Scientist: The target is a flavodoxin family protein from Paracoccaceae.

Target sequence: MTTRIVSYSRTGRSRALAEDLARALDGGISEITCSRYGGPLGYLRAGYDSYYSCLPEIDVAPPIGPANWLVIVAPVWVTHLATPTRRFLRAHRHLPPVAGVAVTRGGHGLLDTLREEVAAARPGFDTPLLALTGKPDEPRGRKLAEFVEAVRLVQSAPASLRVA

Starting minibinder: MSKEKLDPEVFDKLMEENEGASLEELRENLKEAAKENPGLANFLMEVVREHADEDPEMFKVVLEVLEEVADYYEEVEEFLVELAN

This is the structural model for those sequences.
Amino acid sequence: MTTRIVSYSRTGRSRALAEDLARALDGGISEITCSRYGGPLGYLRAGYDSYYSCLPEIDVAPPIGPANWLVIVAPVWVTHLATPTRRFLRAHRHLPPVAGVAVTRGGHGLLDTLREEVAAARPGFDTPLLALTGKPDEPRGRKLAEFVEAVRLVQSAPASLRVA
Amino acid sequence: MSKEKLDPEVFDKLMEENEGASLEELRENLKEAAKENPGLANFLMEVVREHADEDPEMFKVVLEVLEEVADYYEEVEEFLVELAN
């Protein structure tokens, strides 16, 4: 059973989360890169593209290769998965199933909207969702442990018990 | 101004004009553009409302721009009060 972490990070914070999850789930990491969002103007471009649902060109390295499961790691931009991650999910029709989505966020965005977006992009699975704000009193370790346990339950479930 | 959307041409010009600019230059230019373009002010409020902590410098720049244009737009002033609570 193999797990591939597919991670996008503009400034490095989602990369740290991806490394923690790769260790906990014993999986490799593939990074999405996107040159459009570099530098200070990249912040504004990220917001603009998210606001207007413009999906950028991306690269993924190393290739995801053979995997039984994906775990997606990305920032939330304007209530949605970051646009490079959305491009990845839409450009790869025959991806392995997603066992979990972990996001970094800074605001009060609705998790229901994000869950709907993930479900629409990868139907057929009830996908665990972790959201980390990075606030000083956030119980990050507990949230990570609970997410990892939820992902393992998805990975262990018989196919007949998985839901859309 | 509450429902005005950011004109793509305004955004594109702003990006072209600020390629390579310092953060201070960008802040000043965003401020002047937002005074003249309510759609840009609306856009900046949306960006701030749901930012990730991965770029605190740019979050601060945009917040400072909104603080400086609050005198021109009641909606920005109300947004900043809401955000502080």

Colleague: Every structure and outcome here is computed, and none is measured.

Scientist: Suppose the binder carries M15S. Does it become a poorer binder?

Colleague: Yes, a poorer one, by prediction. Met15, in the binder's first helix, rests against target Leu41 and Leu44. Serine gives up that packing and hydrogen-bonds to target Arg45 instead, which apparently cannot make up for uncovering the leucines. We keep the starting sequence as the working design.

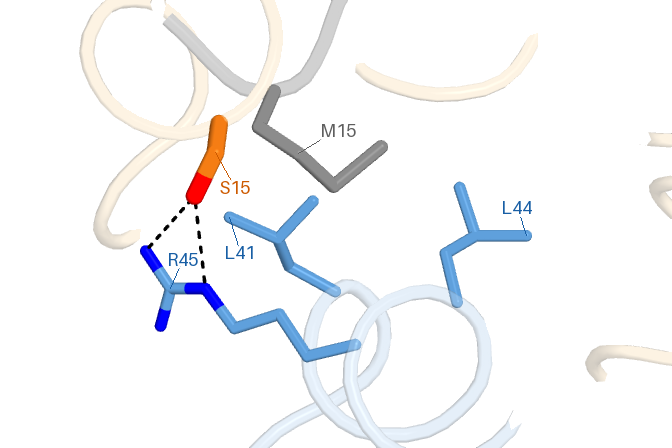
M15S beside target Leu41, Leu44 and Arg45, with the old side chain gray, the new one orange and target residues blue. In every panel, a dashed line is a polar contact in that particular model; some don't hold up in repeat predictions, and the text doesn't count them.

Scientist: How would you characterise the impact of F11S+F43Q+E54L+M58Y on the bound state?

Colleague: It is predicted to be greatly destabilised, with no reliable pose. In the working design, binder Phe11 and Phe43 cover target Leu44 and Tyr48, Glu54's backbone hydrogen-bonds to target Thr11, and Met58 lies against target Pro40 and Tyr43. Making both phenylalanines polar plausibly weakens a hydrophobic patch, but no edit can be singled out.

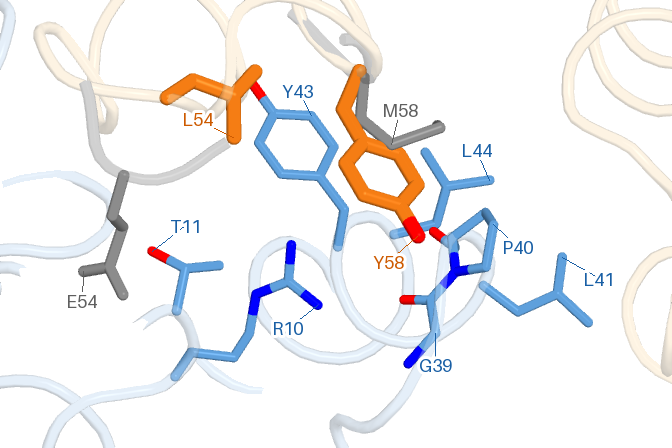
E54L and M58Y, laid onto the earlier pose, with target Arg10, Thr11, Pro40 and Tyr43.

Scientist: What is the expected binding outcome of K5I+F11L+D55V+M58I?

Colleague: Probably much diminished binding, again without a trustworthy pose. Binder Lys5 only grazes the target, but valine cannot reproduce Asp55's salt bridge to target Arg10. The replacements for Phe11 and Met58 remain hydrophobic, though their shapes may fit less well.

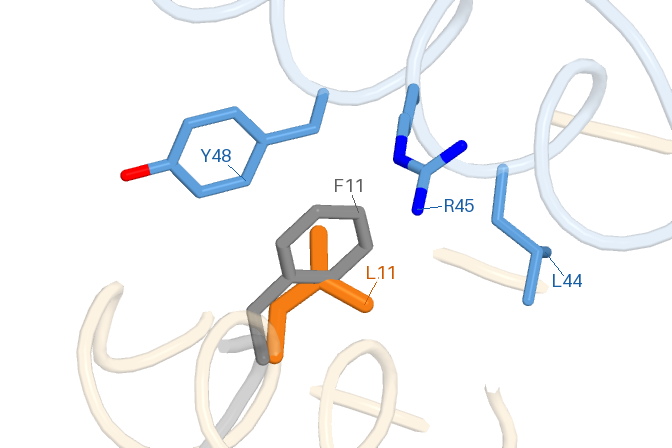
F11L with target Leu44, Arg45 and Tyr48.

Scientist: Does L6M+F11M+E50R+D55T reduce affinity?

Colleague: Yes, predicted affinity falls sharply, and no dependable pose emerges. Binder Leu6 and Phe11 normally flank target Tyr48, while Glu50 touches target Val78. Removing two acids and adding an arginine may suit this arginine-bearing site badly, although the methionines could also matter.

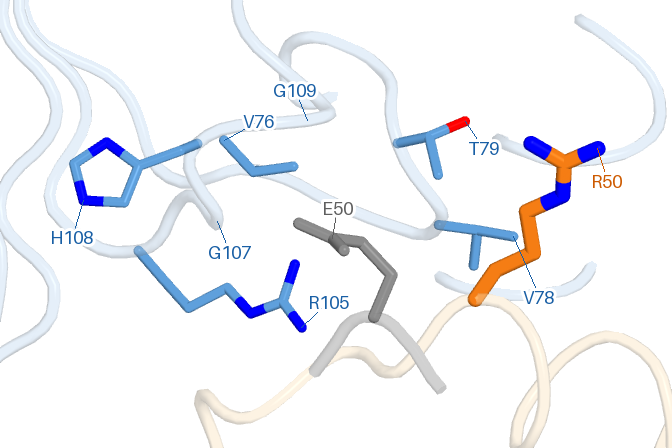
E50R with target Val78, Thr79, Arg105 and His108.

Scientist: If we introduce E46D, what happens to binding?

Colleague: Predicted binding stays put. Glu46, in the binder's third helix, has no consistent target contact, and the shorter aspartate only brushes target Tyr51. Neither acid seems to contribute much, and Glu46 stays.

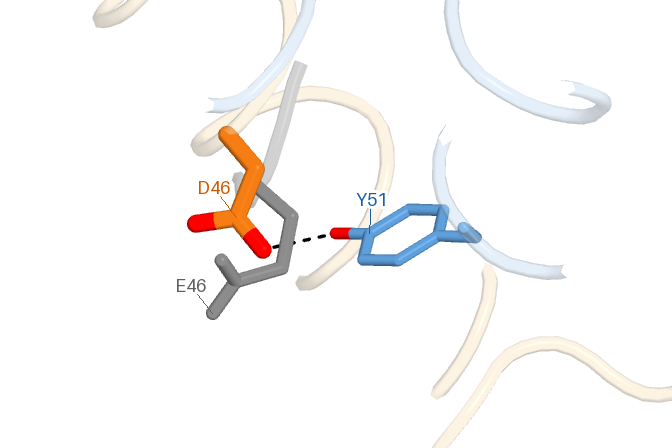
E46D beside target Tyr51.

Scientist: Suppose N18S is present. Is this a poorer binder?

Colleague: No, it is predicted to be a better one. Asn18, in the binder's first helix, packs against target Leu41, which serine hardly reaches. Elsewhere, binder Glu50 gains a salt bridge to target Arg105, while Phe11 loses contact with target Arg45 and Asp55 with target Thr11. A smaller polar group beside the leucine may let the binder settle differently, but the contacts give no clear explanation. N18S joins the working design.

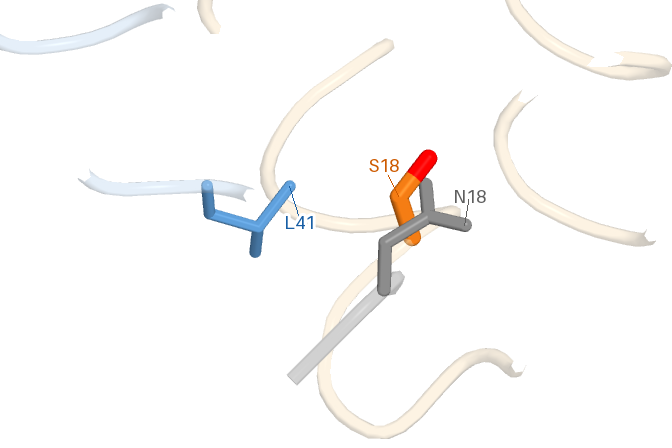
N18S beside target Leu41.

Scientist: How does H51M affect the bound state?

Colleague: Its predicted stability is essentially unaltered. His51, in the loop after the binder's third helix, touches target Tyr43 and Trp77. Flexible, nonpolar methionine also reaches target Ala46, Gly47 and Val78, and its backbone hydrogen-bonds to Tyr43. However, binder Glu50 loses its salt bridge and Val62 leaves target Tyr43, so the changes may cancel. His51 stays.

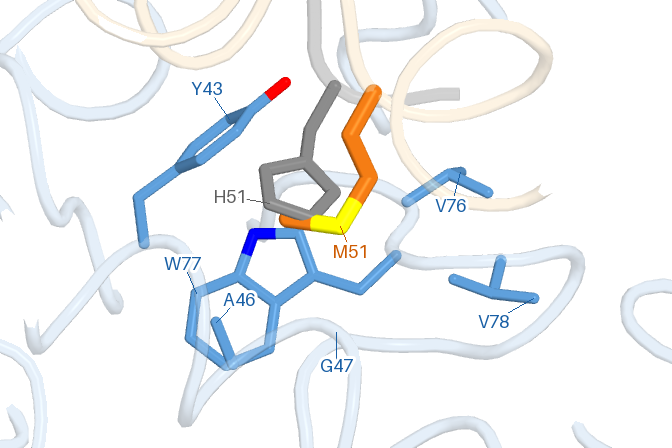
H51M with target Tyr43, Ala46, Gly47, Trp77 and Val78.

Scientist: What should we expect from P8I+V47Q+E54F+D55L?

Colleague: Probably much weaker binding. Binder Ile8 gains packing on target Tyr48, and Gln47 hydrogen-bonds to the backbone of target Tyr43. But Phe54 loses the hold on target Thr11 and Pro75, and Leu55 cannot form the salt bridge to target Arg10. Hydrophobic replacements for this acidic loop pair are the likeliest cost.

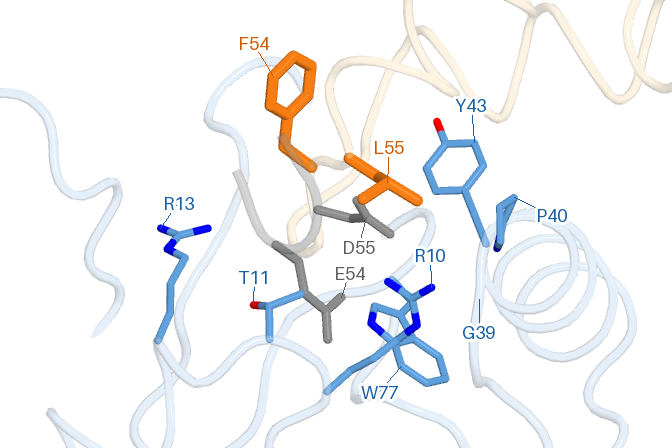
E54F and D55L with target Arg10, Thr11, Arg13 and Tyr43.

Scientist: Does S18N+V47L+H51F+F59Y reduce affinity?

Colleague: No, predicted affinity seems steady. Binder Phe51 extends onto target Ala46 and Gly47, Leu47 shifts from target Tyr43 to Gly47, and Tyr59 remains peripheral. Asn18 returns to target Leu41, undoing an earlier improvement, so the added packing may be offsetting that. The working design is unchanged.

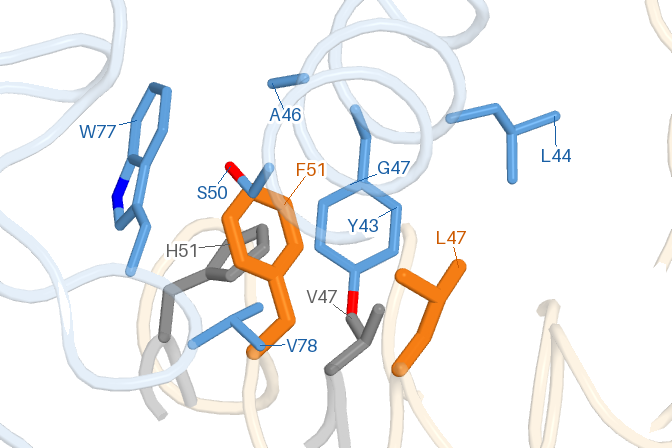
H51F and V47L with target Tyr43, Ala46, Gly47 and Trp77.

Scientist: What happens if we introduce L6R+F43Y+D55N+F59H?

Colleague: Predicted binding decreases greatly. Binder Tyr43 keeps the phenylalanine's packing and adds hydrogen bonds to the target backbone, while His59 stays marginal. But Arg6 gives up leucine's contact with target Tyr48 and the backbone hydrogen bond to target Tyr52. Neutral Asn55 loses the salt bridge to target Arg10, and binder Glu54 loses its bond to target Thr11. These losses seem to outweigh the new bonds.

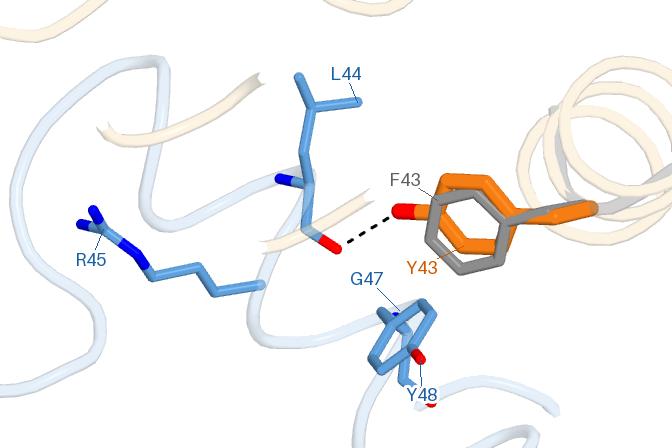
F43Y, with the old binder laid onto the new pose, beside target Leu44, Gly47 and Tyr48.

Scientist: Suppose we have L30I+F43Q+V47A+E54Q. Is the binder poorer?

Colleague: Yes, far poorer in the prediction. Binder Ile30 still meets target Leu44, but Gln43 leaves target Gly47 and Tyr48 for Tyr51. Small Ala47 scarcely reaches target Tyr43, and uncharged Gln54 has no lasting contact. Hydrophobic cover and loop contacts go together, so their effects cannot be separated.

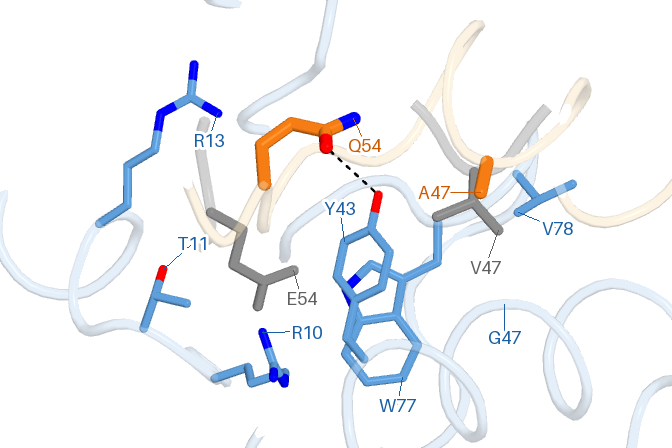
E54Q and V47A with target Arg10, Thr11, Tyr43 and Gly47.

Scientist: How would you characterise the impact of L23F+L44K+E54D+V62L?

Colleague: The modelled bound state is strongly destabilised. Binder Phe23 still meets target Pro40, and Leu62 adds contact with target Leu44. Asp54 keeps its charge but trades target Thr11 and Pro75 for Arg13, so length may matter. The binder's own Leu44 hardly touches the target, and a lysine there might disturb the binder's core instead.

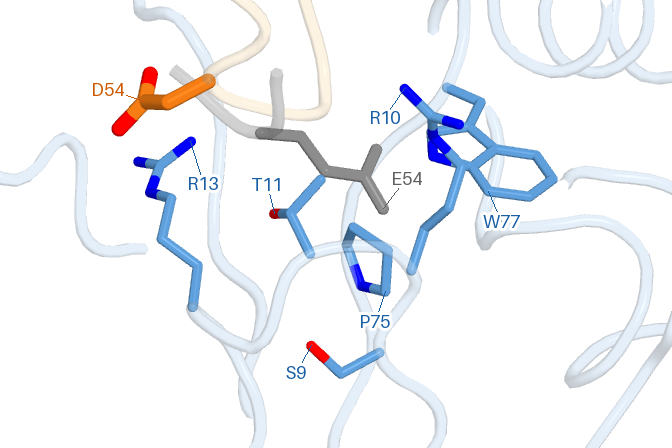
E54D with target Arg10, Thr11, Arg13 and Pro75.

Scientist: What is the expected outcome of D12A+E46I+V47L+H51M?

Colleague: Probably improved binding. Binder Ile46 packs against target Tyr51 and Val78, where glutamate made only glancing contact with Val78. Leu47 stays on target Tyr43, Met51 spreads from there to target Trp77 and Val78, and Ala12 makes no steady contact. A more continuous hydrophobic surface may explain the gain, despite the loss of Glu50's salt bridge. H51M alone is neutral, so it seems to need at least one of the other edits. All four enter the working design.

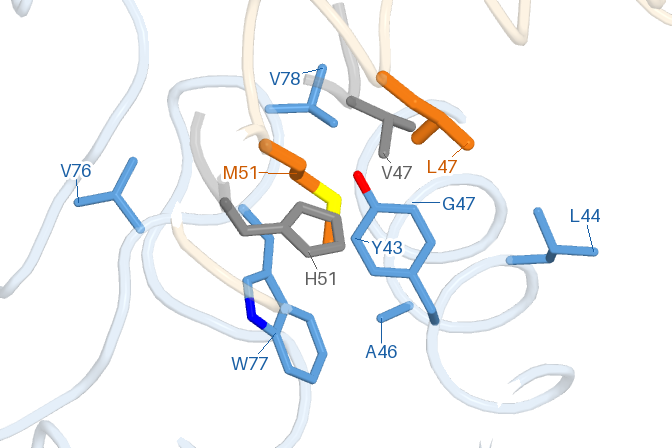
H51M and V47L with target Tyr43, Gly47, Trp77 and Val78.

Scientist: Does K5W reduce affinity?

Colleague: No, computed affinity holds steady. Near the binder's N-terminus, tryptophan packs against target Tyr52, which lysine only skims. That edge contact apparently adds little, so Lys5 stays.

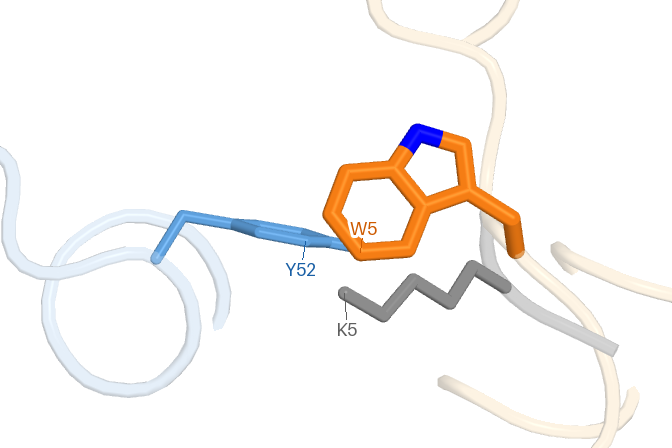
K5W beside target Tyr52.

Scientist: If we introduce F43T+A52H+E54V+D55Q, what happens?

Colleague: Predicted binding drops steeply. In the current working design, binder Glu54 and Asp55 both form salt bridges to target Arg10, and Glu54 hydrogen-bonds to target Trp77. Val54 retains only packing on target Tyr43, while Gln55 offers Arg10 a neutral hydrogen bond. Thr43 also withdraws from target Gly47 and Tyr48. His52's new bond to the backbone of target Gly106 seems too little compensation.

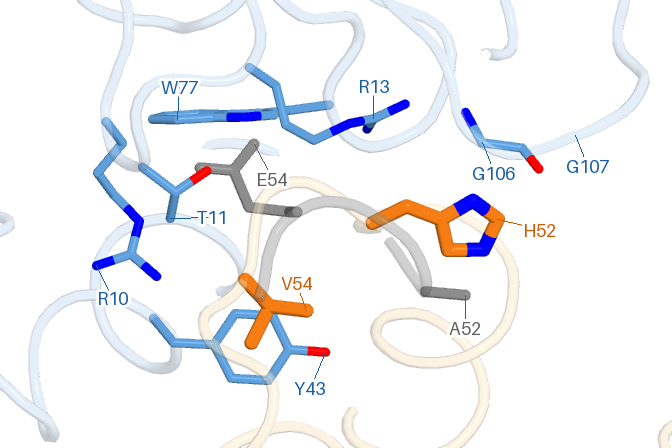
E54V and A52H with target Arg10, Tyr43, Trp77 and Gly106.

Scientist: Suppose F59V is present. Is the binder poorer?

Colleague: No, it is predicted to be about as good as before. In the binder's fourth helix, either side chain only grazes target Tyr43, so the ring seems dispensable for binding. With no gain, Phe59 stays.

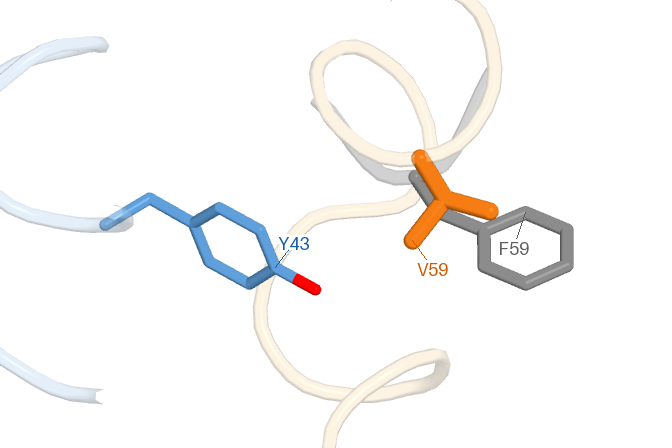
F59V beside target Tyr43.

Scientist: How does S18T+E19V+L30Q+I46A affect the bound state?

Colleague: It is predicted to be destabilised. Binder Thr18 and Val19 relate to target Leu41 much as their predecessors do. However, polar Gln30 pulls back from target Leu44, and Ala46 is too short to reach target Tyr51 and Val78. Either loss of hydrophobic packing could account for the decline.

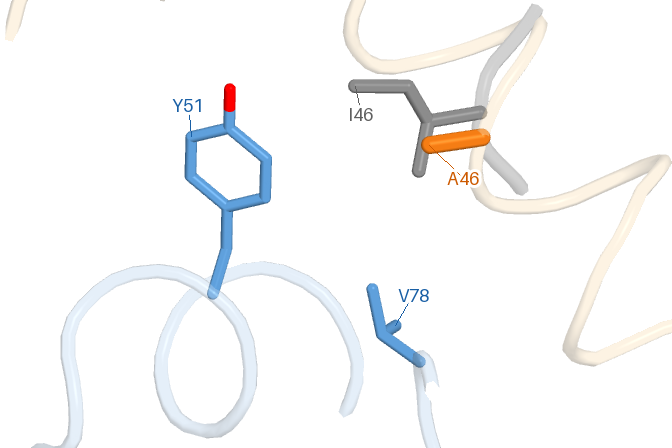
I46A with target Tyr51 and Val78.

Scientist: What is the expected binding outcome of D53Y?

Colleague: Probably unchanged binding. In the binder's acidic loop, tyrosine keeps Asp53's backbone hydrogen bond to target Arg13, lies along the target from Arg105 to His108, and hydrogen-bonds to target His108 and Lys135. Meanwhile, binder Ile46 loses target Val78 and Met51 loses target Gly47. The larger footprint may come at the expense of existing packing, and Asp53 stays.

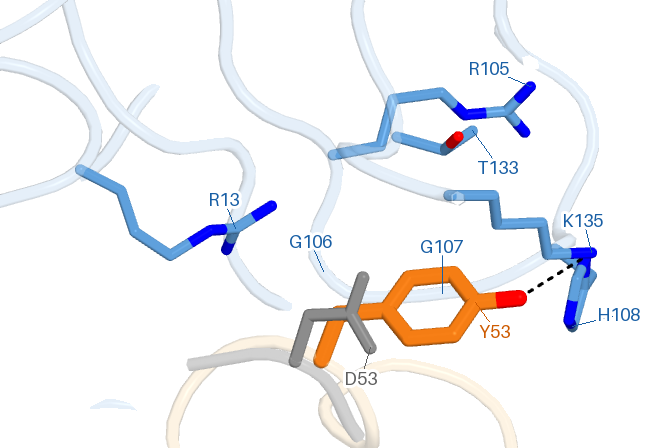
D53Y with target Arg13, Arg105, Gly106, His108 and Lys135.

Scientist: Which design is best overall?

Colleague: The working design with D12A+N18S+E46I+V47L+H51M. It is predicted to bind far better than the starting design, with a confidently modelled interface.

Final sequence: MSKEKLDPEVFAKLMEESEGASLEELRENLKEAAKENPGLANFLMILVREMADEDPEMFKVVLEVLEEVADYYEEVEEFLVELAN

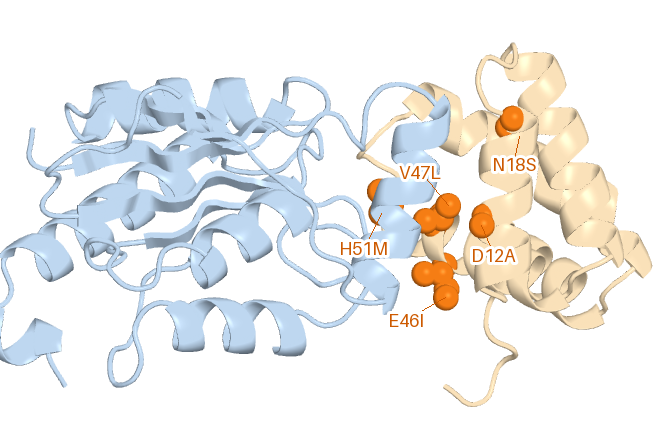
The final complex, with the target pale blue, the binder pale orange and side chains that differ from the start as orange spheres.

Scientist: What does this target want from a binder?

Colleague: The predictions favor broad hydrophobic cover of the target helix running from Pro40 to Tyr52. Binder Leu6, Phe11 and Phe43 surround target Tyr48, while Met15, Leu23, Leu26, Leu30 and Met58 cover target Pro40, Leu41 and Leu44. Nonpolar Ile46, Leu47 and Met51 together extend that surface across target Tyr43, Tyr51, Trp77 and Val78. At binder position 18, small serine is preferred to asparagine when changed alone.

They also favor acidic Glu54 and Asp55 facing target Arg10. Every variant that alters either of these, Phe11 or Phe43 is predicted to bind far worse, though always alongside other edits. The changes to avoid are removing those charges and trading hydrophobic packing for small or polar side chains, even when a hydrogen bond is gained. Extra contacts from bulky rings at binder positions 5 and 53 bring no predicted benefit.